Target, an alphaproteobacterial acylphosphatase: MKSVHVIISGRVQGVWFRAWTQKKAMALGLTGWVKNRPDGKVEALFSGPTDQVETMLKNCQKGPPLARVDSIEQSPADAPESSEFSLLRPD

Starting antibody Fv: VH: QVELVQSGAEVKKPGESLKISCKGSGYTFTDYLIGWVRQAPGKGLEWMGEIFIETSFTEYSPSFQGQVTISADKSISTAYLQWSSLKASDTAMYYCARKSLETGGLDYWGQGTLVTVSS VL: DIALTQPASVSGSPGQSITISCTGTSSDFRLLGIVSWYQQHPGKAPKLMIYEVSKRPSGVSNRFSGSKSGNTASLTISGLQAEDEADYYCSSTDTSSDYLVFGGGTKLTVL

The predicted pose of the binder on its target:
Amino acid sequence: MKSVHVIISGRVQGVWFRAWTQKKAMALGLTGWVKNRPDGKVEALFSGPTDQVETMLKNCQKGPPLARVDSIEQSPADAPESSEFSLLRPD
Amino acid sequence: QVELVQSGAEVKKPGESLKISCKGSGYTFTDYLIGWVRQAPGKGLEWMGEIFIETSFTEYSPSFQGQVTISADKSISTAYLQWSSLKASDTAMYYCARKSLETGGLDYWGQGTLVTVSS
Amino acid sequence: DIALTQPASVSGSPGQSITISCTGTSSDFRLLGIVSWYQQHPGKAPKLMIYEVSKRPSGVSNRFSGSKSGNTASLTISGLQAEDEADYYCSSTDTSSDYLVFGGGTKLTVL
Repeated sequence: MKSVHVIISGRVQGVWFRAWTQKKAMALGLTGWVKNRPDGKVEALFSGPTDQVETMLKNCQKGPPLARVDSIEQSPADAPESSEFSLLRPD
Repeated sequence: QVELVQSGAEVKKPGESLKISCKGSGYTFTDYLIGWVRQAPGKGLEWMGEIFIETSFTEYSPSFQGQVTISADKSISTAYLQWSSLKASDTAMYYCARKSLETGGLDYWGQGTLVTVSS
Repeated sequence: DIALTQPASVSGSPGQSITISCTGTSSDFRLLGIVSWYQQHPGKAPKLMIYEVSKRPSGVSNRFSGSKSGNTASLTISGLQAEDEADYYCSSTDTSSDYLVFGGGTKLTVL
């Protein structure tokens, strides 16, 4: 089991990144969340089996077809409190 | 053949509720978003919001947040637009349209549902 | 939030080329890279003419082309024909969320 927090930079807002992320994460059986940040980045928490978390991170390097991902910053995180994968509103 | 068929025209009074429908056929309904577009008589197009069918995620334009509810029933390939209390200013043509995550374009449109709200 | 500004009307004669502009009022318009154009004849649903700035769906004449420079997108119609007389709308996505925004529309008259 692995939990990772990510900050995704690039052309990543306005390209349906959050909806795409939720679809992919649910297909991999992951829990966590994704949201848009005020600074134009996408923030997410991925939690689940290590292989599936790593697969999700690899998927995020490409993103949805209209996205252009420039970088992903990763850090260790605690597991989420929810057993779902949620789309969060911006703060 | 991709097709979006909307429910028929409605004549309502202020304060009444309404739920209109948009049924998709000829494609995998859960692979796309359905968006709703308002066009008041003689006016331009206004984006109301959308639903990603696969996950039921909804996003509303700020002008329509809290004013309408967008929903879907995957089992019958149908999306809905719903008002709890209609106003005369809700008189308009309402279109549903299919949007691809791949292109962002609204490539197929329903025929429209005319909603008339008058005393 | 972005707003998309279009001229209220444009006109041209048969055989001419015309261009309809769509200008974002926020620098965020430049970040999207996705712009769509829709044609609407009276009493009809809109029809997608251009997506992703310059791509044409199957069945759309190559007389219709799209481009973008800075925060302005353009729809160009060459070889203008009477059936091109319609309202034209641009659209793009707000950068803070995934909701779509339409321009105010442009009435094209063919003289």

Binder residues carry the prefix H: (heavy chain) or L: (light chain), target residues carry none, and numbering is sequential along each chain. The site comprised the loop from Q13 to W16, the following helix out to M26, and nearby patches around N36, P65 and L87. The starting design, which served as the first template, surrounded W16 with residues from both chains and paired H:E59 and L:D98 with R18. All structures and binding effects described here, however plausible, were computed rather than measured.

The first mutant was H:T55->E + L:L32->Q. H:T55, in CDR-H2, hydrogen-bonded to Q22 and lay against M26, while L:L32, in CDR-L1, had no lasting contact. With both edits in place, predicted binding was about the same as for the template, which was kept. The pose shifted, H:E55 formed a salt bridge with K24, and L:Q32 grazed Q13. These contacts and new packing on W16 and P65 may have offset the losses, which included the bridge from H:E59 to R18.

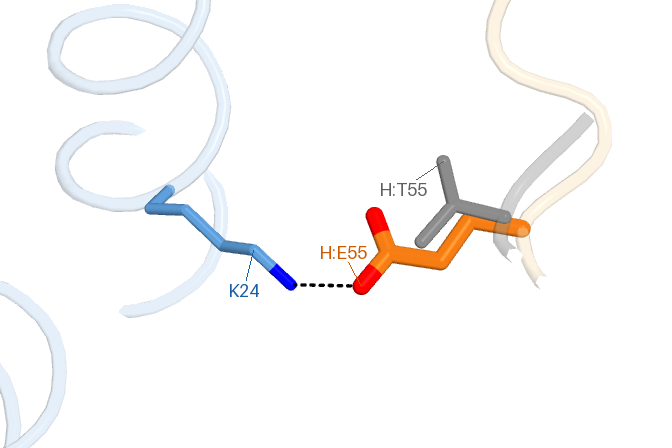
H:T55->E is shown near K24, with the old binder overlaid on the new pose, the old side chain gray, the new one orange and the target blue. The close-ups each come from a single predicted structure, whose polar contacts are dashed; a bond that most other predictions lack is treated as absent in the text.

H:L33->F replaced a CDR-H1 leucine that only brushed W16. The takeaway was that predicted binding improved, and this mutant became the template. The phenylalanine packed against W16 and A19, H:L101 reached W20, and L:T93 gained W16 packing and a hydrogen bond to the G14 backbone. The larger ring probably filled space beside the tryptophan and helped seat the neighboring loops.

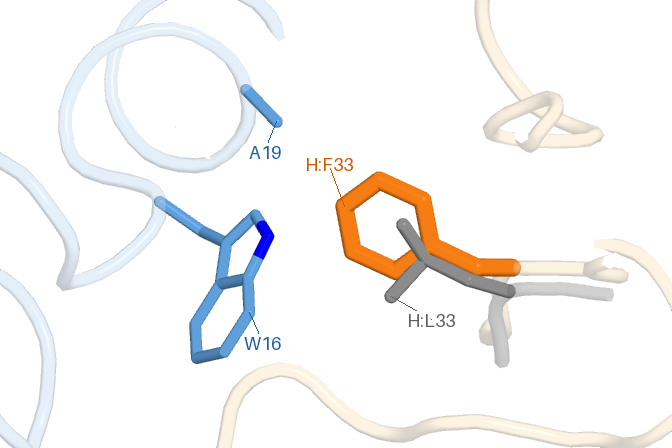
H:L33->F is shown with W16 and A19.

H:E102->P + L:E52->P changed a CDR-H3 glutamate that lightly touched P65 and L66 and a CDR-L2 glutamate that rested on L66. Placed in the template, the pair shifted predicted binding very unfavorably. No reliable pose emerged. Proline restricts the backbone and may have distorted either loop, but the two effects could not be separated.

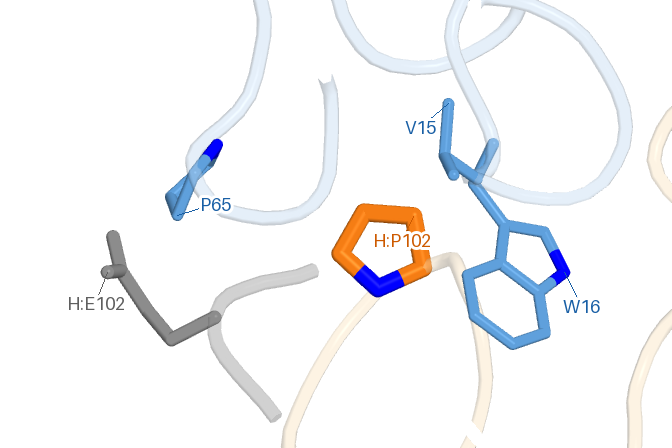
H:E102->P is overlaid on the template's pose near V15, W16 and P65.

H:F33->G removed the ring lying against W16 and A19. The prediction: a far worse binder. Glycine made no stable contact, and although H:E50 gained packing on W16, H:L101 lost W20, L:T93 lost W16, and L:D98 lost its backbone hydrogen bond to W16. The order of glycine, leucine and phenylalanine suggested that bulk here supported the surrounding interface.

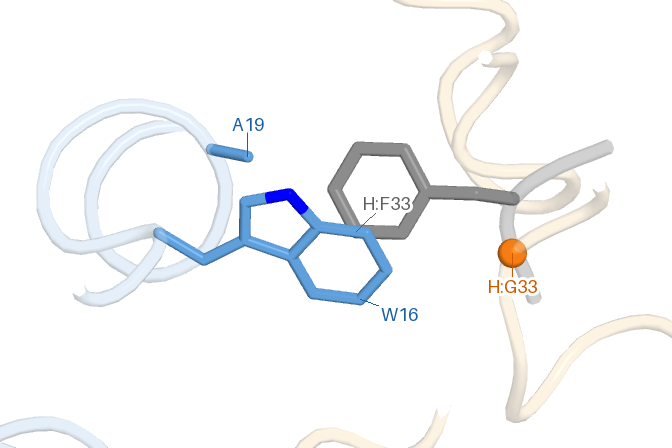
H:F33->G is shown with W16 and A19.

L:T95->G trimmed a CDR-L3 residue in marginal contact with Q13 and G14. In this mutant, the modelled interaction was preserved, and the template stayed unchanged. Glycine skimmed the same two residues, so the threonine side chain apparently contributed little at this stage.

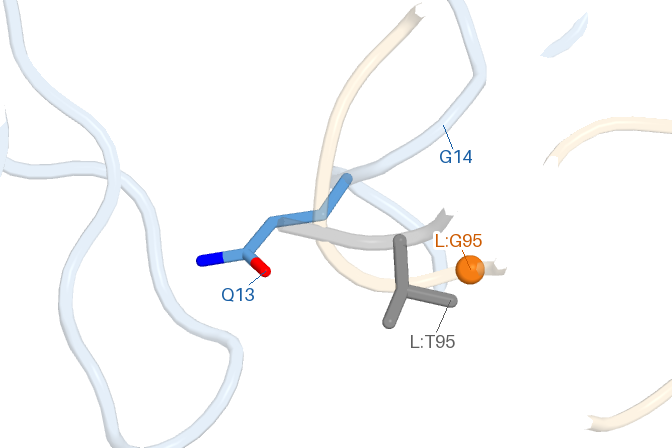
L:T95->G appears beside Q13 and G14.

H:G104->Y added a large ring at a CDR-H3 position that scarcely reached W16 and L66. Predicted affinity was diminished versus the template. The tyrosine packed on both residues, but H:E54 lost its packing on K23, H:L101 lost W20, and L:T93 lost its hydrogen bond to G14. Making room for the ring probably cost more than the new packing returned.

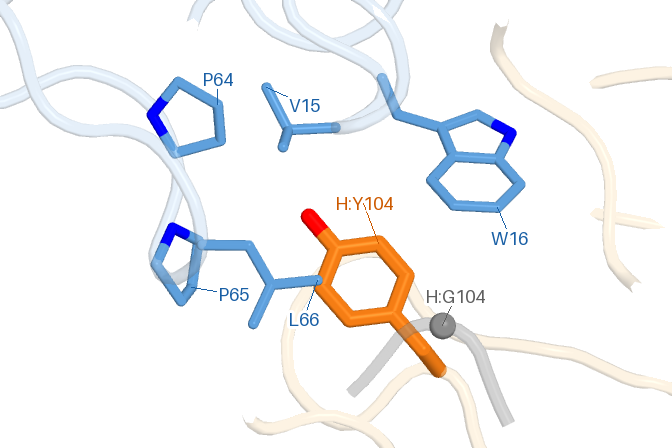
H:G104->Y is shown among V15, W16, P64, P65 and L66.

L:S96->L altered a CDR-L3 serine that made a backbone hydrogen bond to N36. With leucine in place, predicted binding was stronger, and the edit was carried forward. The hydrogen bond remained, and the side chain added packing on N36 and P90. L:T95 also settled against Q13, while L:L100 lost its packing on W16. Leucine likely helped by covering surface that serine was too small to reach.

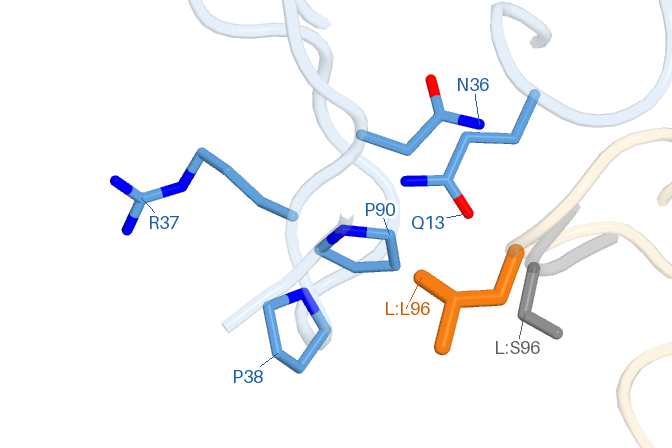
L:S96->L is shown with Q13, N36, R37, P38 and P90.

H:K99->I + L:T93->G edited two residues that packed on W16, one in each CDR3, with L:T93 also bonding to the G14 backbone. The upshot was that computed binding deteriorated. Isoleucine still met W16, but glycine lost hold of the target, and packing on Q13, W20 and K23 was lost elsewhere. New contacts, including a salt bridge from H:D31 to K23, did not compensate. Removal of the L:T93 side chain was a plausible cause, though neither edit was tested alone.

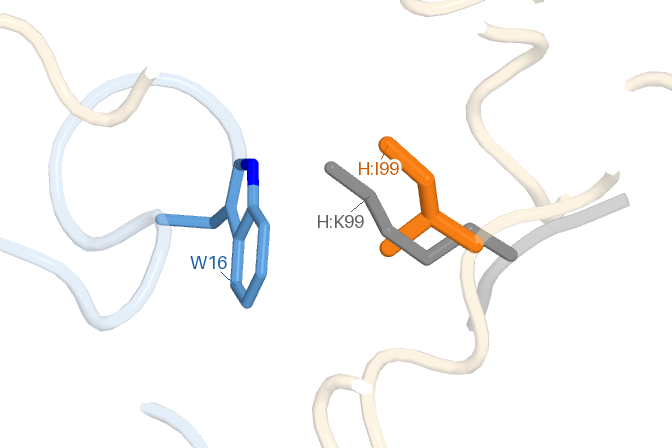
H:K99->I is shown next to W16.

L:D98->I replaced a CDR-L3 aspartate that formed a salt bridge with R18, packed on G14 and W16, and made backbone-mediated hydrogen bonds with both. Introduced into the template, it shifted predicted binding sharply for the worse. The binder could not be placed with confidence. A branched hydrocarbon presumably suited a site lined by arginine and backbone polar groups poorly.

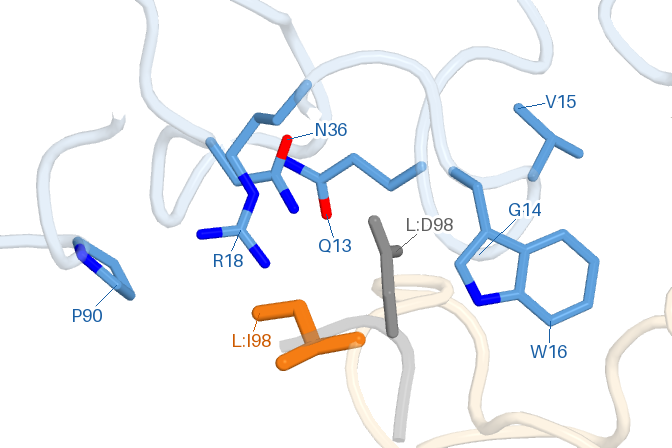
L:D98->I is overlaid on the template's pose near G14, W16, R18 and N36.

H:T55->N exchanged the threonine that hydrogen-bonded to Q22 and now packed along Q22, K23 and M26. The computed result: a much worse binder. Asparagine retained only the Q22 contacts, and both the bridge from H:E59 to R18 and the packing of L:L96 on N36 disappeared. Threonine's methyl group may have fitted this helix face. The earlier glutamate mutant had also given up helix packing, but with a shifted pose and a K24 bridge that possibly made up for it.

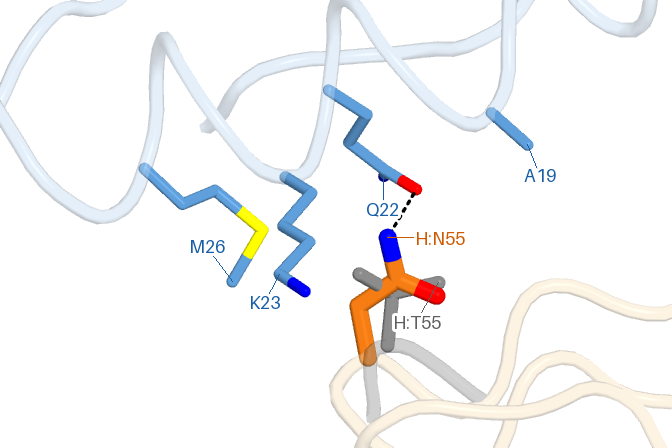
H:T55->N appears with A19, Q22, K23 and M26.

H:T103->I changed a CDR-H3 residue at the fringe of L66. The predicted interaction was preserved in this mutant, and the edit was not adopted. Isoleucine likewise only grazed L66, although L:L100 regained W16. The position seemed too peripheral for added hydrophobicity to matter.

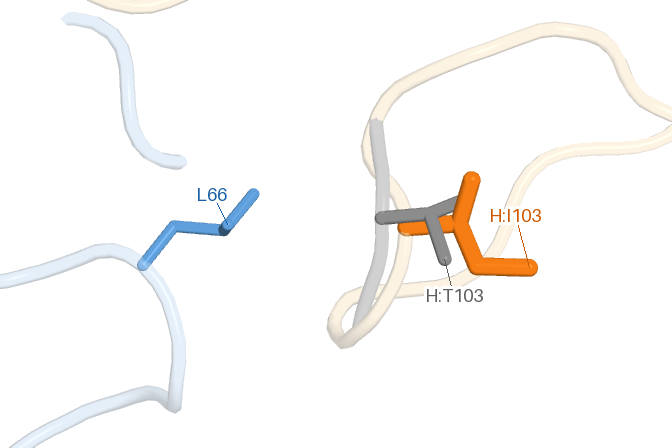
H:T103->I is shown beside L66.

H:K99->Y + L:D98->W put aromatic rings in place of the lysine on W16 and the aspartate engaging G14, W16 and R18. Expected affinity was greatly diminished versus the template. There was no dependable pose to inspect. Given the isoleucine result at L:98, losing the aspartate may have been enough, although crowding by either ring was also possible.

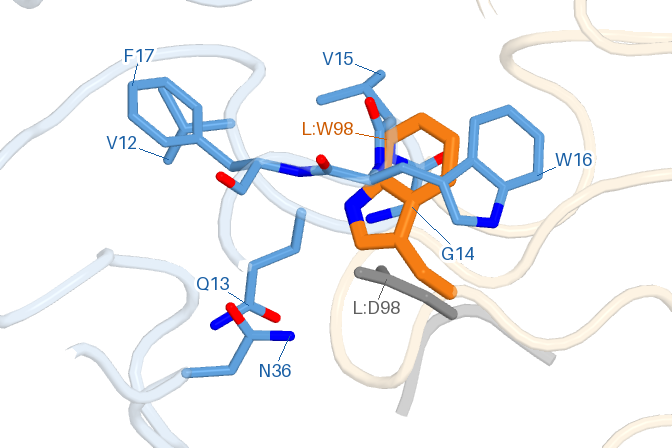
L:D98->W is overlaid on the template's pose near V12 through F17 and N36.

H:F57->N + L:D98->N replaced the CDR-H2 phenylalanine resting on L87 and neutralized the same aspartate. With these edits in place, modelled binding was weaker than for the template. H:N57 still packed on L87, whereas L:N98 kept only faint contact with G14, W16 and R18, and L:S97 lost its backbone hydrogen bond to R18. H:D31 gained a bridge to K23. The pattern pointed to the missing charge at L:98, without excluding a cost at H:57.

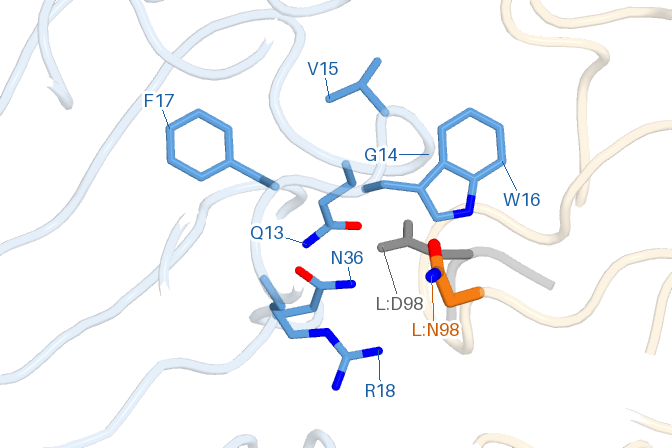
L:D98->N is shown with Q13 through R18 and N36.

H:L101->F + L:T93->Q enlarged a CDR-H3 leucine lying on W16 and W20 and the CDR-L3 threonine that contacted W16 and the G14 backbone. The takeaway was a large improvement in predicted binding, and both edits entered the template. Phenylalanine kept both tryptophans and added A19 and P65, while glutamine kept the threonine's contacts and added packing on G14. Fuller enclosure of the W16 region was the likely reason, but neither edit could be credited separately.

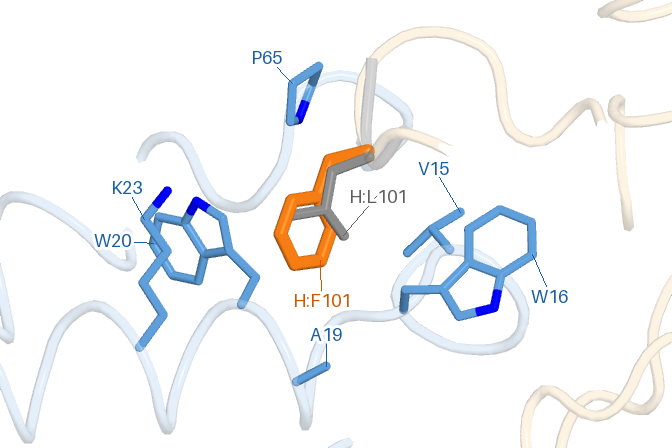
H:L101->F is shown among V15, W16, A19, W20, K23 and P65.

L:D94->T + L:T95->D swapped adjacent CDR-L3 residues, of which the aspartate had no persistent contact and the threonine leaned on Q13. Placed in the template, the swap shifted predicted binding unfavorably. L:T94 barely reached G14, and L:D95 only brushed Q13, G14 and N36. Moving the charge closer to the target may have been costly.

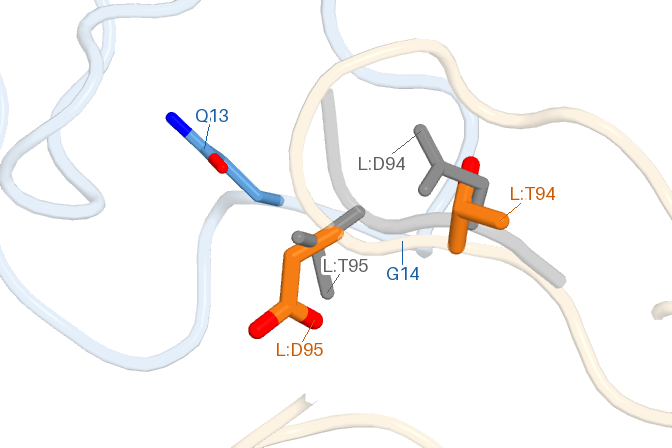
L:D94->T + L:T95->D is shown with Q13 and G14.

L:T95->D alone replaced the threonine on Q13 while leaving L:D94 intact. The prediction: a worse binder. The aspartate made the same glancing contacts, and H:F57 gained packing on A19. This edit could therefore account for the result of the swap. Since glycine had been tolerated in an earlier template, an unpaired charge seemed a likelier cause than lost packing alone.

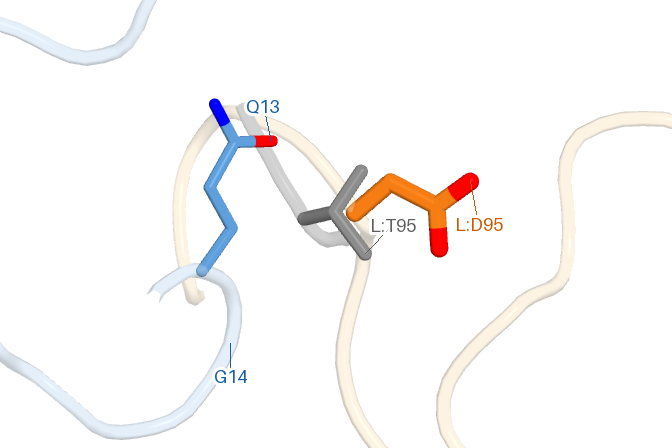
L:T95->D appears beside Q13 and G14.

The best design overall carried H:L33->F + H:L101->F + L:T93->Q + L:S96->L. It had a confidently modelled interface and was predicted to bind far better than the starting Fv.

Final design: VH: QVELVQSGAEVKKPGESLKISCKGSGYTFTDYFIGWVRQAPGKGLEWMGEIFIETSFTEYSPSFQGQVTISADKSISTAYLQWSSLKASDTAMYYCARKSFETGGLDYWGQGTLVTVSS VL: DIALTQPASVSGSPGQSITISCTGTSSDFRLLGIVSWYQQHPGKAPKLMIYEVSKRPSGVSNRFSGSKSGNTASLTISGLQAEDEADYYCSSQDTLSDYLVFGGGTKLTVL

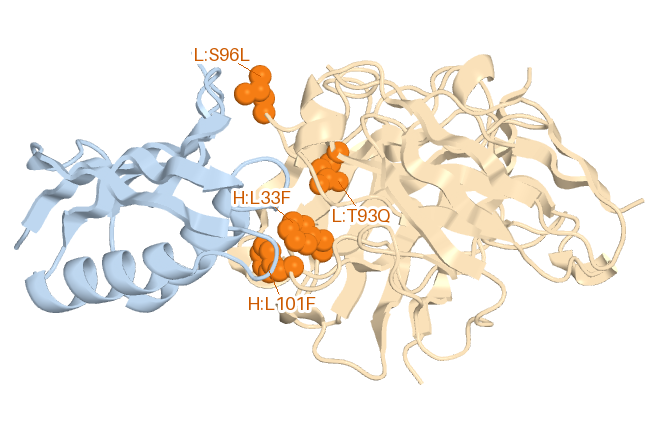
The whole final complex is shown with the target pale blue, the binder pale orange and the side chains that differ from the start as orange spheres.

Overall, the predictions favored a binder that enclosed W16 and the adjacent A19, W20 and P65 with aromatic side chains while satisfying the polar groups nearby. That meant phenylalanine at H:33, and phenylalanine at H:101 together with glutamine at L:93, which bonded to the G14 backbone. They also favored aspartate at L:98 against G14 and W16 and near R18, threonine at H:55 along Q22, K23 and M26, and leucine at L:96 over N36 and P90. The glutamates H:E54 and H:E59 paired with the basic K23, R18 and R89 in the final model, although neither was varied.

The predictions disfavored glycine at H:33, asparagine at H:55, tyrosine at H:104, aspartate at L:95 and every mutant lacking L:D98. The paired prolines at H:102 and L:52 also fared poorly, as did H:K99->I + L:T93->G. Added bulk tended to help where it extended existing contacts and left the hydrogen bonds to the G14 loop intact.